User: How can a nanobody grip a site that mixes small hydrophobic patches, charged side chains and exposed backbone? The target is a putative transcriptional regulator from Actinomycetota, possibly one domain of it.

Target: MKTLNTVRATRRERGLTQEALAALCLVSRQTIVSLEAGQHDPSLVLALRISEALGTSVHDVFRLNDEAGHRVL

Starting nanobody: QVQLQESGGGLVQPGGSLRLSCAASGFTFSTLYEYWVRQAPEKGLEWVSTIRISGGSTYYADSVKGRFTVSRDNAKNTLYLQMNSLKPEDAAQYYCAKGVRLSSGRSRIYRGQGTQVTVSS

Predicted structure:
């Protein structure tokens, strides 16, 4: 994975379930489940929607994974 | 200057009804969604219901589906939670929350002080 995130911790702090966050982000619950488990990198749109739903900046919740993201294109 | 105030809590018998209100003031930002969470003593926050402002879609936790209804009065800038068929497990401090987009483009969640619901058996 090229990104790391703190979605689970931040979501729980807000009192939101995975289902509630998914509804706010217009994605399936499974999309939130797999993202929290580190199973994929989100699209930019999804990262922005998650940050908006959690009331945070994108940089507060998501960061690059330095060990995975070193390739220059 | 931004305030959320819950009201309408109280003591009811099992099977009874209550209507919670959440009045918002001082908000000059775009509201994205509003929701209810609750907390029983020595437990974590539990999500109850959400309403998205765009489209008016409503969502409920499985534990309250069919018994609770979330709604909004735009003229009064007030969020409601109609709670029917109340059970002892519904006893909790109920908080409303409002997710907004600030003029800077950042997002923030505001939460009120809560209102207590007690269900006596």

Model: It has to cover the nonpolar surface while finding partners for the polar groups it takes out of water. All structures and outcomes here are computed predictions, untested by experiment.

User: The binder's R101 forms a salt bridge with target E52. What does R to H at position 101 do?

Model: It is expected to reduce affinity. No reliable pose emerges, but histidine, shorter and mostly neutral, probably cannot keep that bridge.

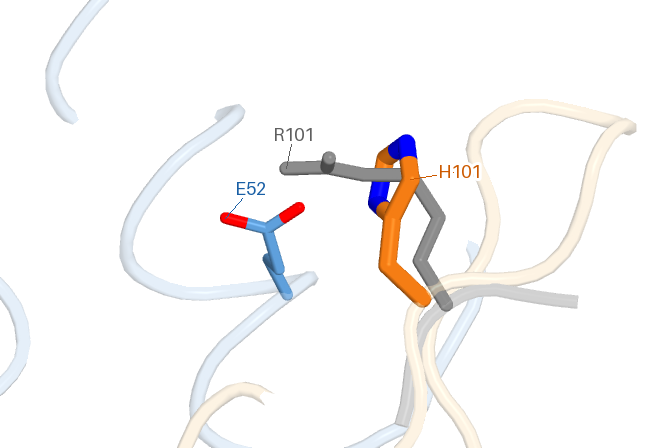
R to H at position 101 near target E52, overlaid on the earlier pose, with the old side chain gray, the new orange and the target blue. Here and below, any dashes link polar atoms that lie close in one sampled model; a bond that most other predictions lack is treated as absent in the text.

User: What about Y to R at position 33, T to I at 50 and Y to L at 59? Y33 packs against target L24 and A53 and hydrogen-bonds to the E52 and A53 backbone. T50 grazes target L24, and Y59 rests on target A23.

Model: Together they are predicted to diminish binding. The placement is uncertain, and although losing aromatic packing may matter, no single replacement can be blamed.

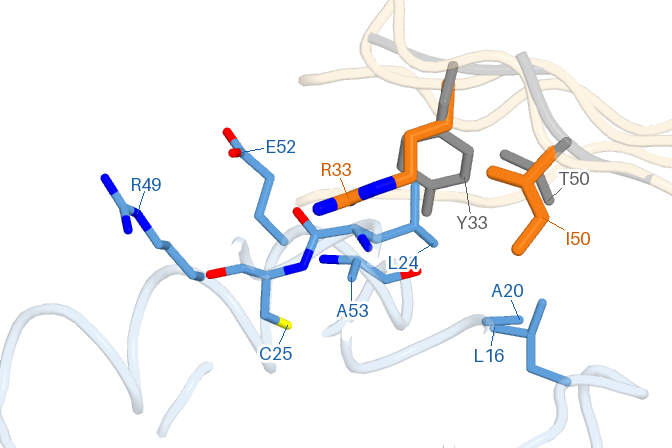
Y to R at position 33 and T to I at 50, overlaid on the earlier pose near target L24, E52 and A53.

User: And R to Y at position 101, opposite target E52?

Model: This variant is expected to reduce affinity. Its contacts are unclear, though a neutral ring presumably cannot replace the charge pair.

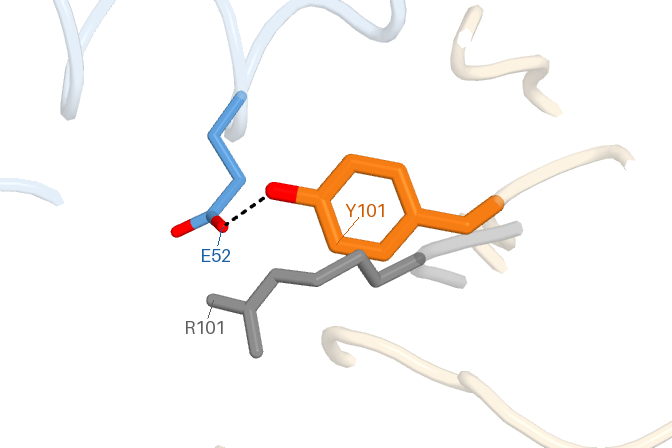
R to Y at position 101, with target E52.

User: How does R to S at position 101, the same bridging residue, fare?

Model: Binding is predicted to diminish, with no dependable pose. Serine likely lacks both the reach and the charge. The starting design remains the baseline.

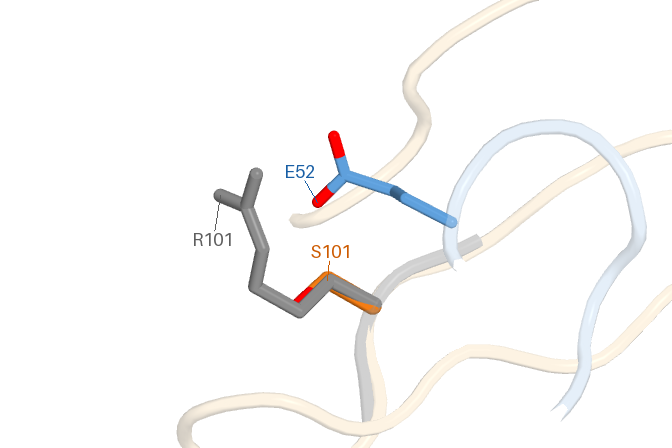
R to S at position 101, overlaid on the earlier pose beside target E52.

User: I109 lies against target R14, L54 and G55. What about I to Y at position 109?

Model: It is expected to enhance affinity and becomes the baseline. The pose shifts, with Y109 and binder L45 both against target R14. Binder Y33 trades its bonds to the target's E52 and A53 backbone for packing against E52, while binder Y35 leaves target L16 and bonds to the A53 backbone. An aromatic ring may suit arginine's flat face, though the rearrangement could also contribute.

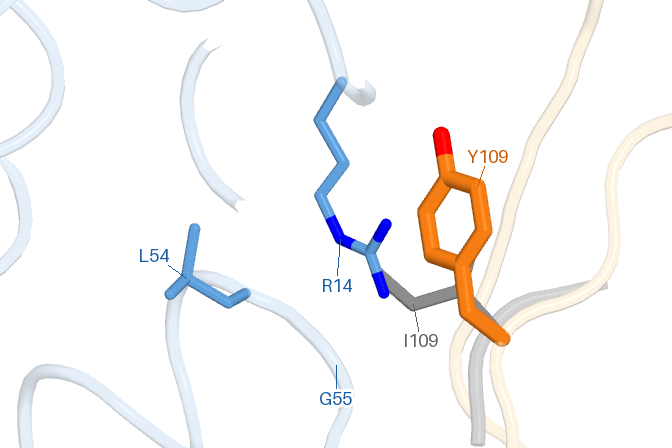
I to Y at position 109 near target R14, L54 and G55, with the old binder overlaid on the new pose.

User: G99 only brushes target G55. What follows from G to S at position 99?

Model: Serine is predicted to boost binding and is carried forward. It hydrogen-bonds to the target's E52 backbone, plausibly satisfying a group glycine could not reach. Binder R52 gains a bond to the target's L24 backbone, and binder Y59 meets target A23. However, binder S107 loses a backbone bond to target S57, and binder D62 nears the similarly charged target E19.

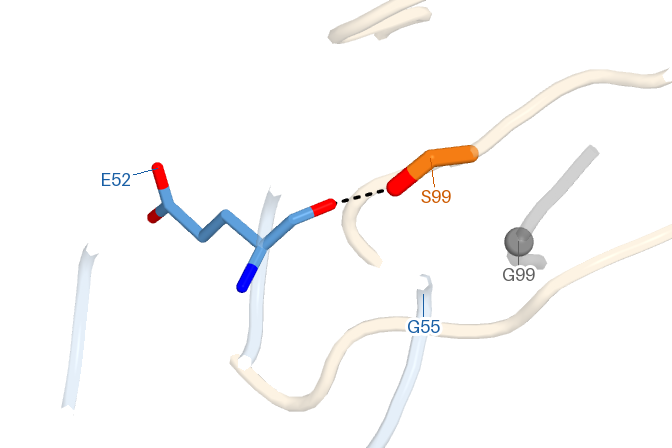
G to S at position 99, with target E52 and G55.

User: Consider R to K at positions 101 and 106, with R to P at 108. R101 bridges to target E52, R106 bridges to target D60 and packs and bonds with S57, and R108 skims target G55 and T56.

Model: Affinity is expected to fall sharply, and no trustworthy pose results. Lysine keeps the charge, so arginine's geometry may matter, or proline may distort the loop.

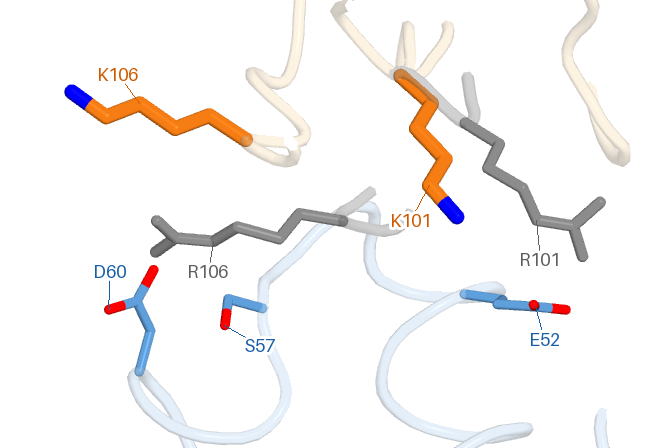
R to K at positions 101 and 106, overlaid on the earlier pose near target E52, S57 and D60.

User: T50 now sits against target L24. What does T to V at position 50 do?

Model: It is predicted to diminish binding greatly. Valine still meets L24, and binder Y35 gains target L16, but binder R52 loses its bond to the L24 backbone. Threonine's hydroxyl may help organize this region, though the contacts hardly explain so large an effect.

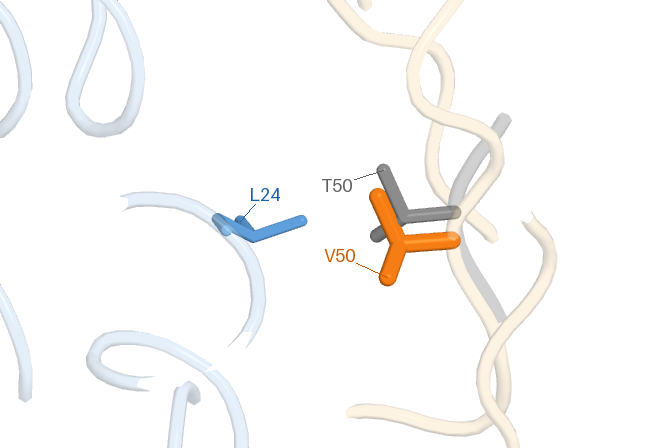
T to V at position 50, with target L24.

User: Take Y to L at position 33, S to T at 107 and Y to N at 109. Y33 covers target L24, E52 and A53 and bonds to the L24 backbone. S107 touches target G55 and T56. Y109 now contacts target R14 and G55, bonding backbone to backbone with the latter.

Model: The combination is expected to reduce affinity substantially. T107 keeps its packing, but L33 and N109 scarcely reach the target, and binder Y35, L45 and Y59 lose contacts. Removing the rings is a likely cause, though not an isolated one.

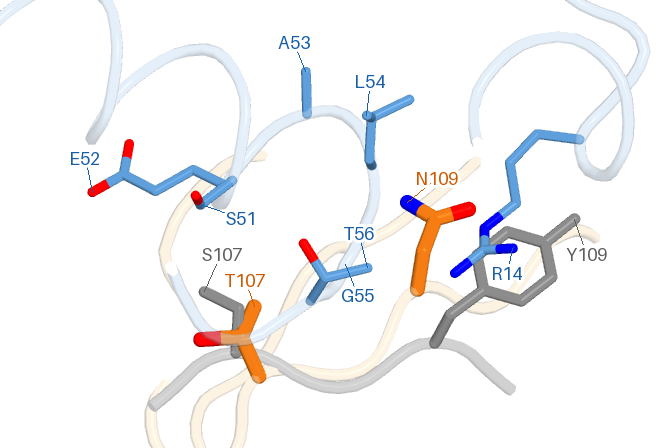
S to T at position 107 and Y to N at 109, near target R14, G55 and T56.

User: What of Y to V at position 59, R to T at 106 and S to T at 107? Y59 covers target A23 and L24, R106 engages target S57 and D60, and S107 meets target G55 and T56.

Model: These are predicted to diminish binding. T107 retains its neighbors, but V59 only grazes its patch and T106 has no lasting contact. The shorter side chains probably cost both packing and the salt bridge.

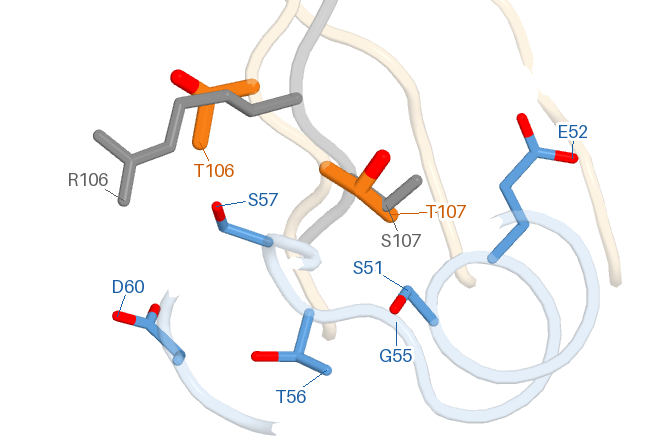
R to T at position 106 and S to T at 107, near target G55, T56, S57 and D60.

User: And Y to R at position 109 alone, where tyrosine meets target R14 and G55?

Model: That is expected to reduce affinity markedly. The pose is unresolved, but a positive charge beside R14 could be repelled.

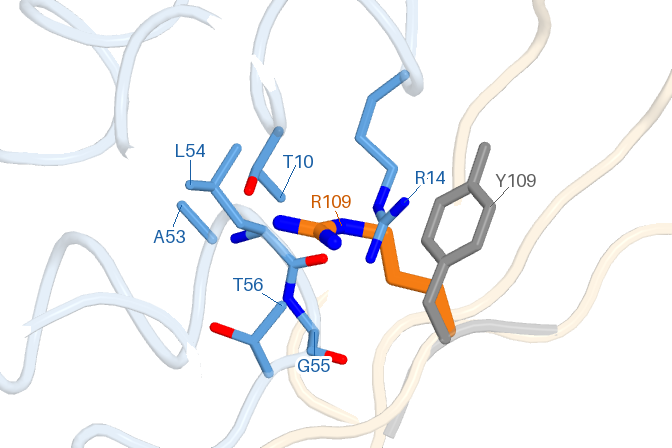
Y to R at position 109, overlaid on the earlier pose near target R14, L54 and G55.

User: Y35 hydrogen-bonds to the target's A53 backbone. How about Y to M at position 35?

Model: Binding is predicted to diminish steeply. Methionine just brushes target L16, and binder R106 loses its bridge to target D60. Tyrosine's hydroxyl may help hold the whole binder in register.

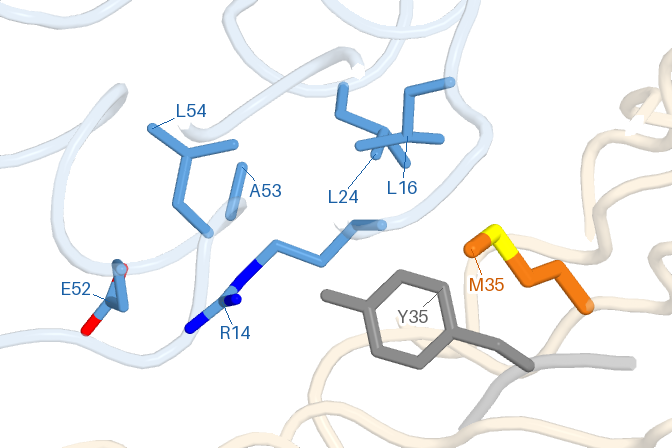
Y to M at position 35, near target L16, L24 and A53.

User: What about G to D at position 55, Y to F at 59 and S to N at 107? The binder's own G55 has no stable contact, Y59 covers target A23 and L24, and S107 meets target G55 and T56.

Model: This variant is expected to enhance affinity, and all three replacements enter the baseline. D55 makes no lasting contact, F59 preserves the packing, and N107 adds a hydrogen bond to the target's T56 backbone. Binder Y35 also gains target L16, and binder S99 bonds to the target's G55 backbone. Better backbone pairing may be the reason, but the individual contributions are unknown.

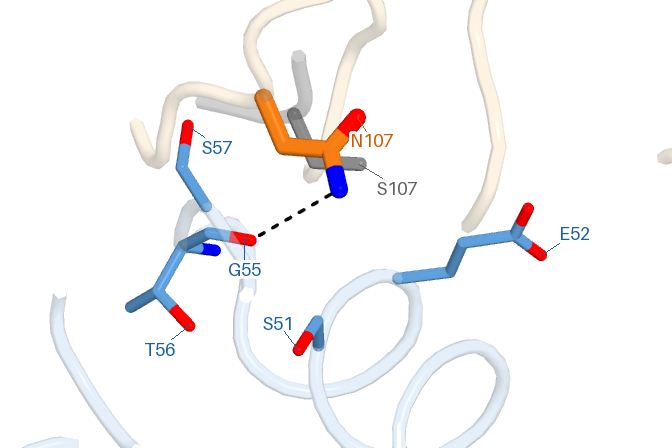
S to N at position 107, near target G55, T56 and S57.

User: Consider R to E at position 106, R to P at 108 and Y to H at 109. R106 pairs with target D60, R108 skims target G55, and Y109 engages target R14 and G55.

Model: They are predicted to diminish binding strongly. H109 keeps the packing and hydrogen-bonds to R14, P108 still skims G55, and binder N107 gains a backbone bond with target T56. But E106 disengages, and binder Y35 and L45 lose contacts. Charge reversal near D60 plausibly contributes.

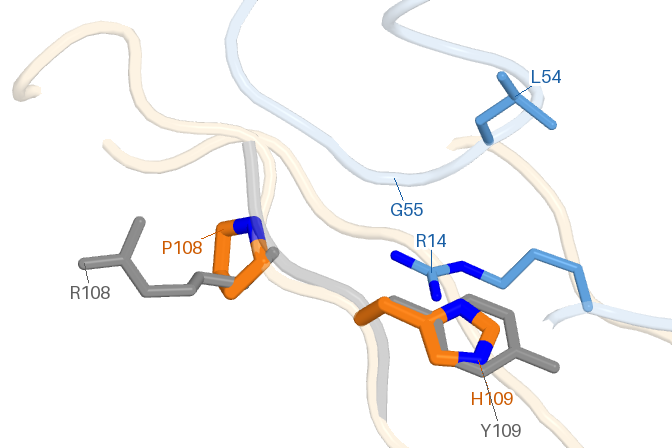
R to P at position 108 and Y to H at 109, with target R14, L54 and G55.

User: And L to R at position 32, R to D at 101 and Y to Q at 109? L32 rests against target E52, R101 bridges to it, and Y109 meets target R14 and G55.

Model: A large reduction in affinity is expected. With no reliable pose, repulsion between binder D101 and target E52 is only one possible explanation.

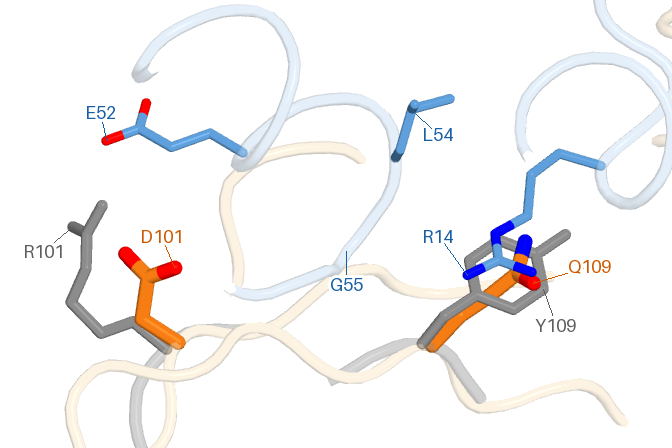
R to D at position 101 and Y to Q at 109, overlaid on the earlier pose near target R14 and E52.

User: What of Y to V at position 35, R to N at 108 and Y to E at 109? Y35 contacts target L16, L24 and the A53 backbone, R108 grazes target G55, and Y109 engages target R14 and G55.

Model: This set is predicted to diminish binding severely, and its contacts cannot be assigned. Any attraction between glutamate and R14 apparently fails to offset the lost rings.

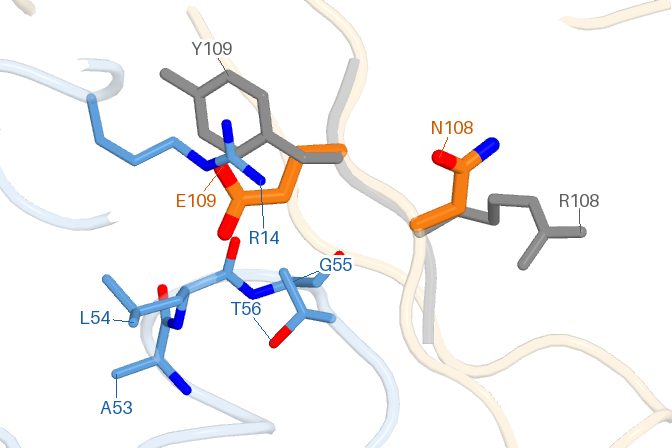
R to N at position 108 and Y to E at 109, overlaid on the earlier pose near target R14 and G55.

User: How about Y to I at position 33, N to I at 107 and Y to N at 109? Y33 covers target L24, E52 and A53, N107 meets target G55 and T56, and Y109 meets target R14 and G55. Each also bonds to target backbone.

Model: They are expected to reduce affinity greatly. The placement is doubtful, but lost aromatic surface and isoleucine's lack of a polar group could both matter.

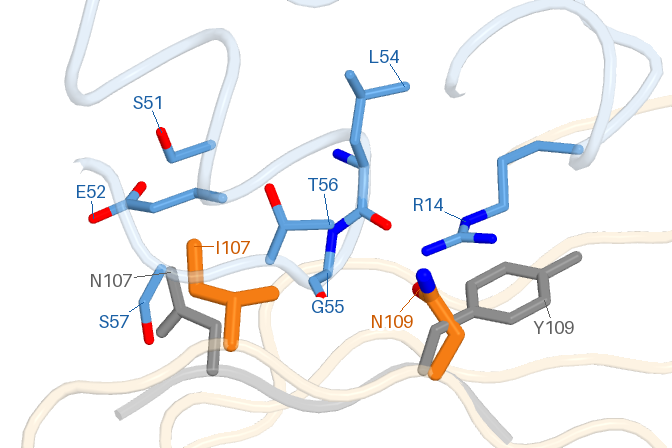
N to I at position 107 and Y to N at 109, overlaid on the earlier pose near target R14, G55 and T56.

User: Take Y to F at position 35, F to R at 59 and S to R at 99. Y35 contacts target L16, L24 and the A53 backbone, F59 covers target A23 and L24, and S99 bonds to the target's E52 and G55 backbone.

Model: Binding is predicted to diminish sharply, without a credible pose. The missing hydroxyls, crowding at 99 or a charge on the nonpolar patch might each be responsible.

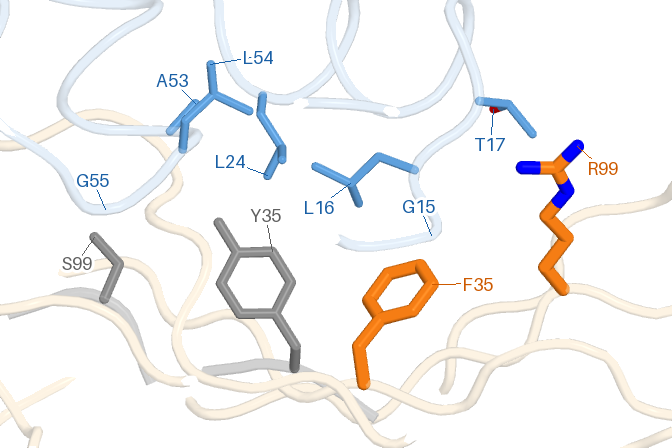
Y to F at position 35 and S to R at 99, near target L16, L24, A53 and G55.

User: What does Y to H at position 109 do alone, at the contact with target R14 and G55?

Model: It is expected to reduce affinity, so tyrosine stays. Histidine packs and hydrogen-bonds with R14 and keeps the backbone bond to G55, but no longer packs against G55. The larger ring's coverage seems worth more than the added bond.

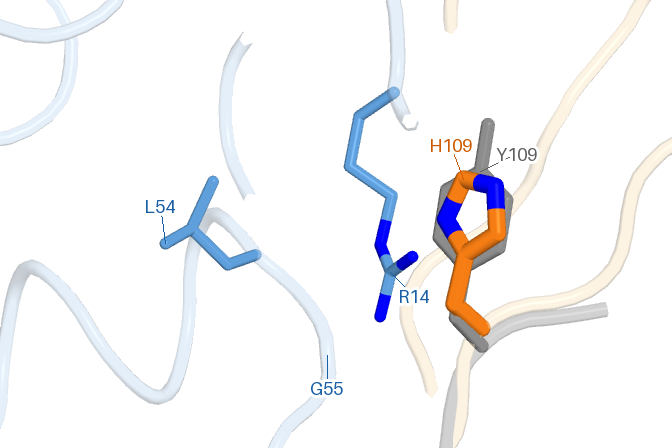
Y to H at position 109, with target R14, L54 and G55.

User: Which design is best overall, and what does this target want?

Model: The best carries G to D at position 55, Y to F at 59, G to S at 99, S to N at 107 and I to Y at 109. Together these are predicted to boost binding greatly over the start.

Its sequence: QVQLQESGGGLVQPGGSLRLSCAASGFTFSTLYEYWVRQAPEKGLEWVSTIRISDGSTFYADSVKGRFTVSRDNAKNTLYLQMNSLKPEDAAQYYCAKSVRLSSGRNRYYRGQGTQVTVSS

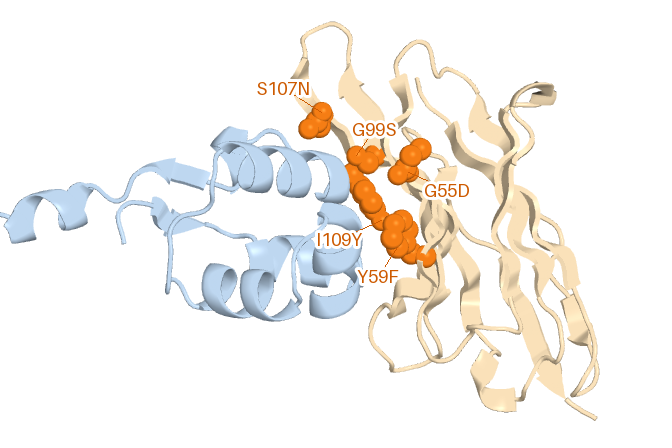
The whole final complex, with the target pale blue, the binder pale orange and side chains that differ from the start as orange spheres.

The predictions favor aromatic packing combined with hydrogen bonds to the target's backbone. Single replacements support tyrosine at 109 against target R14, tyrosine at 35 reaching the target's A53 backbone, serine at 99 as a small donor, threonine at 50 beside target L24, and arginine at 101 opposite target E52.

Combined replacements give less certain support for tyrosine at 33, an aromatic ring at 59 over target A23 and L24, arginine at 106 facing target D60, and asparagine at 107 along the target's T56 backbone.

The predictions disfavor shrinking the interface rings, removing the salt bridges and placing like charges opposite target R14, E52 or D60. Even a shape-preserving replacement, such as T to V at position 50, can carry a large predicted cost.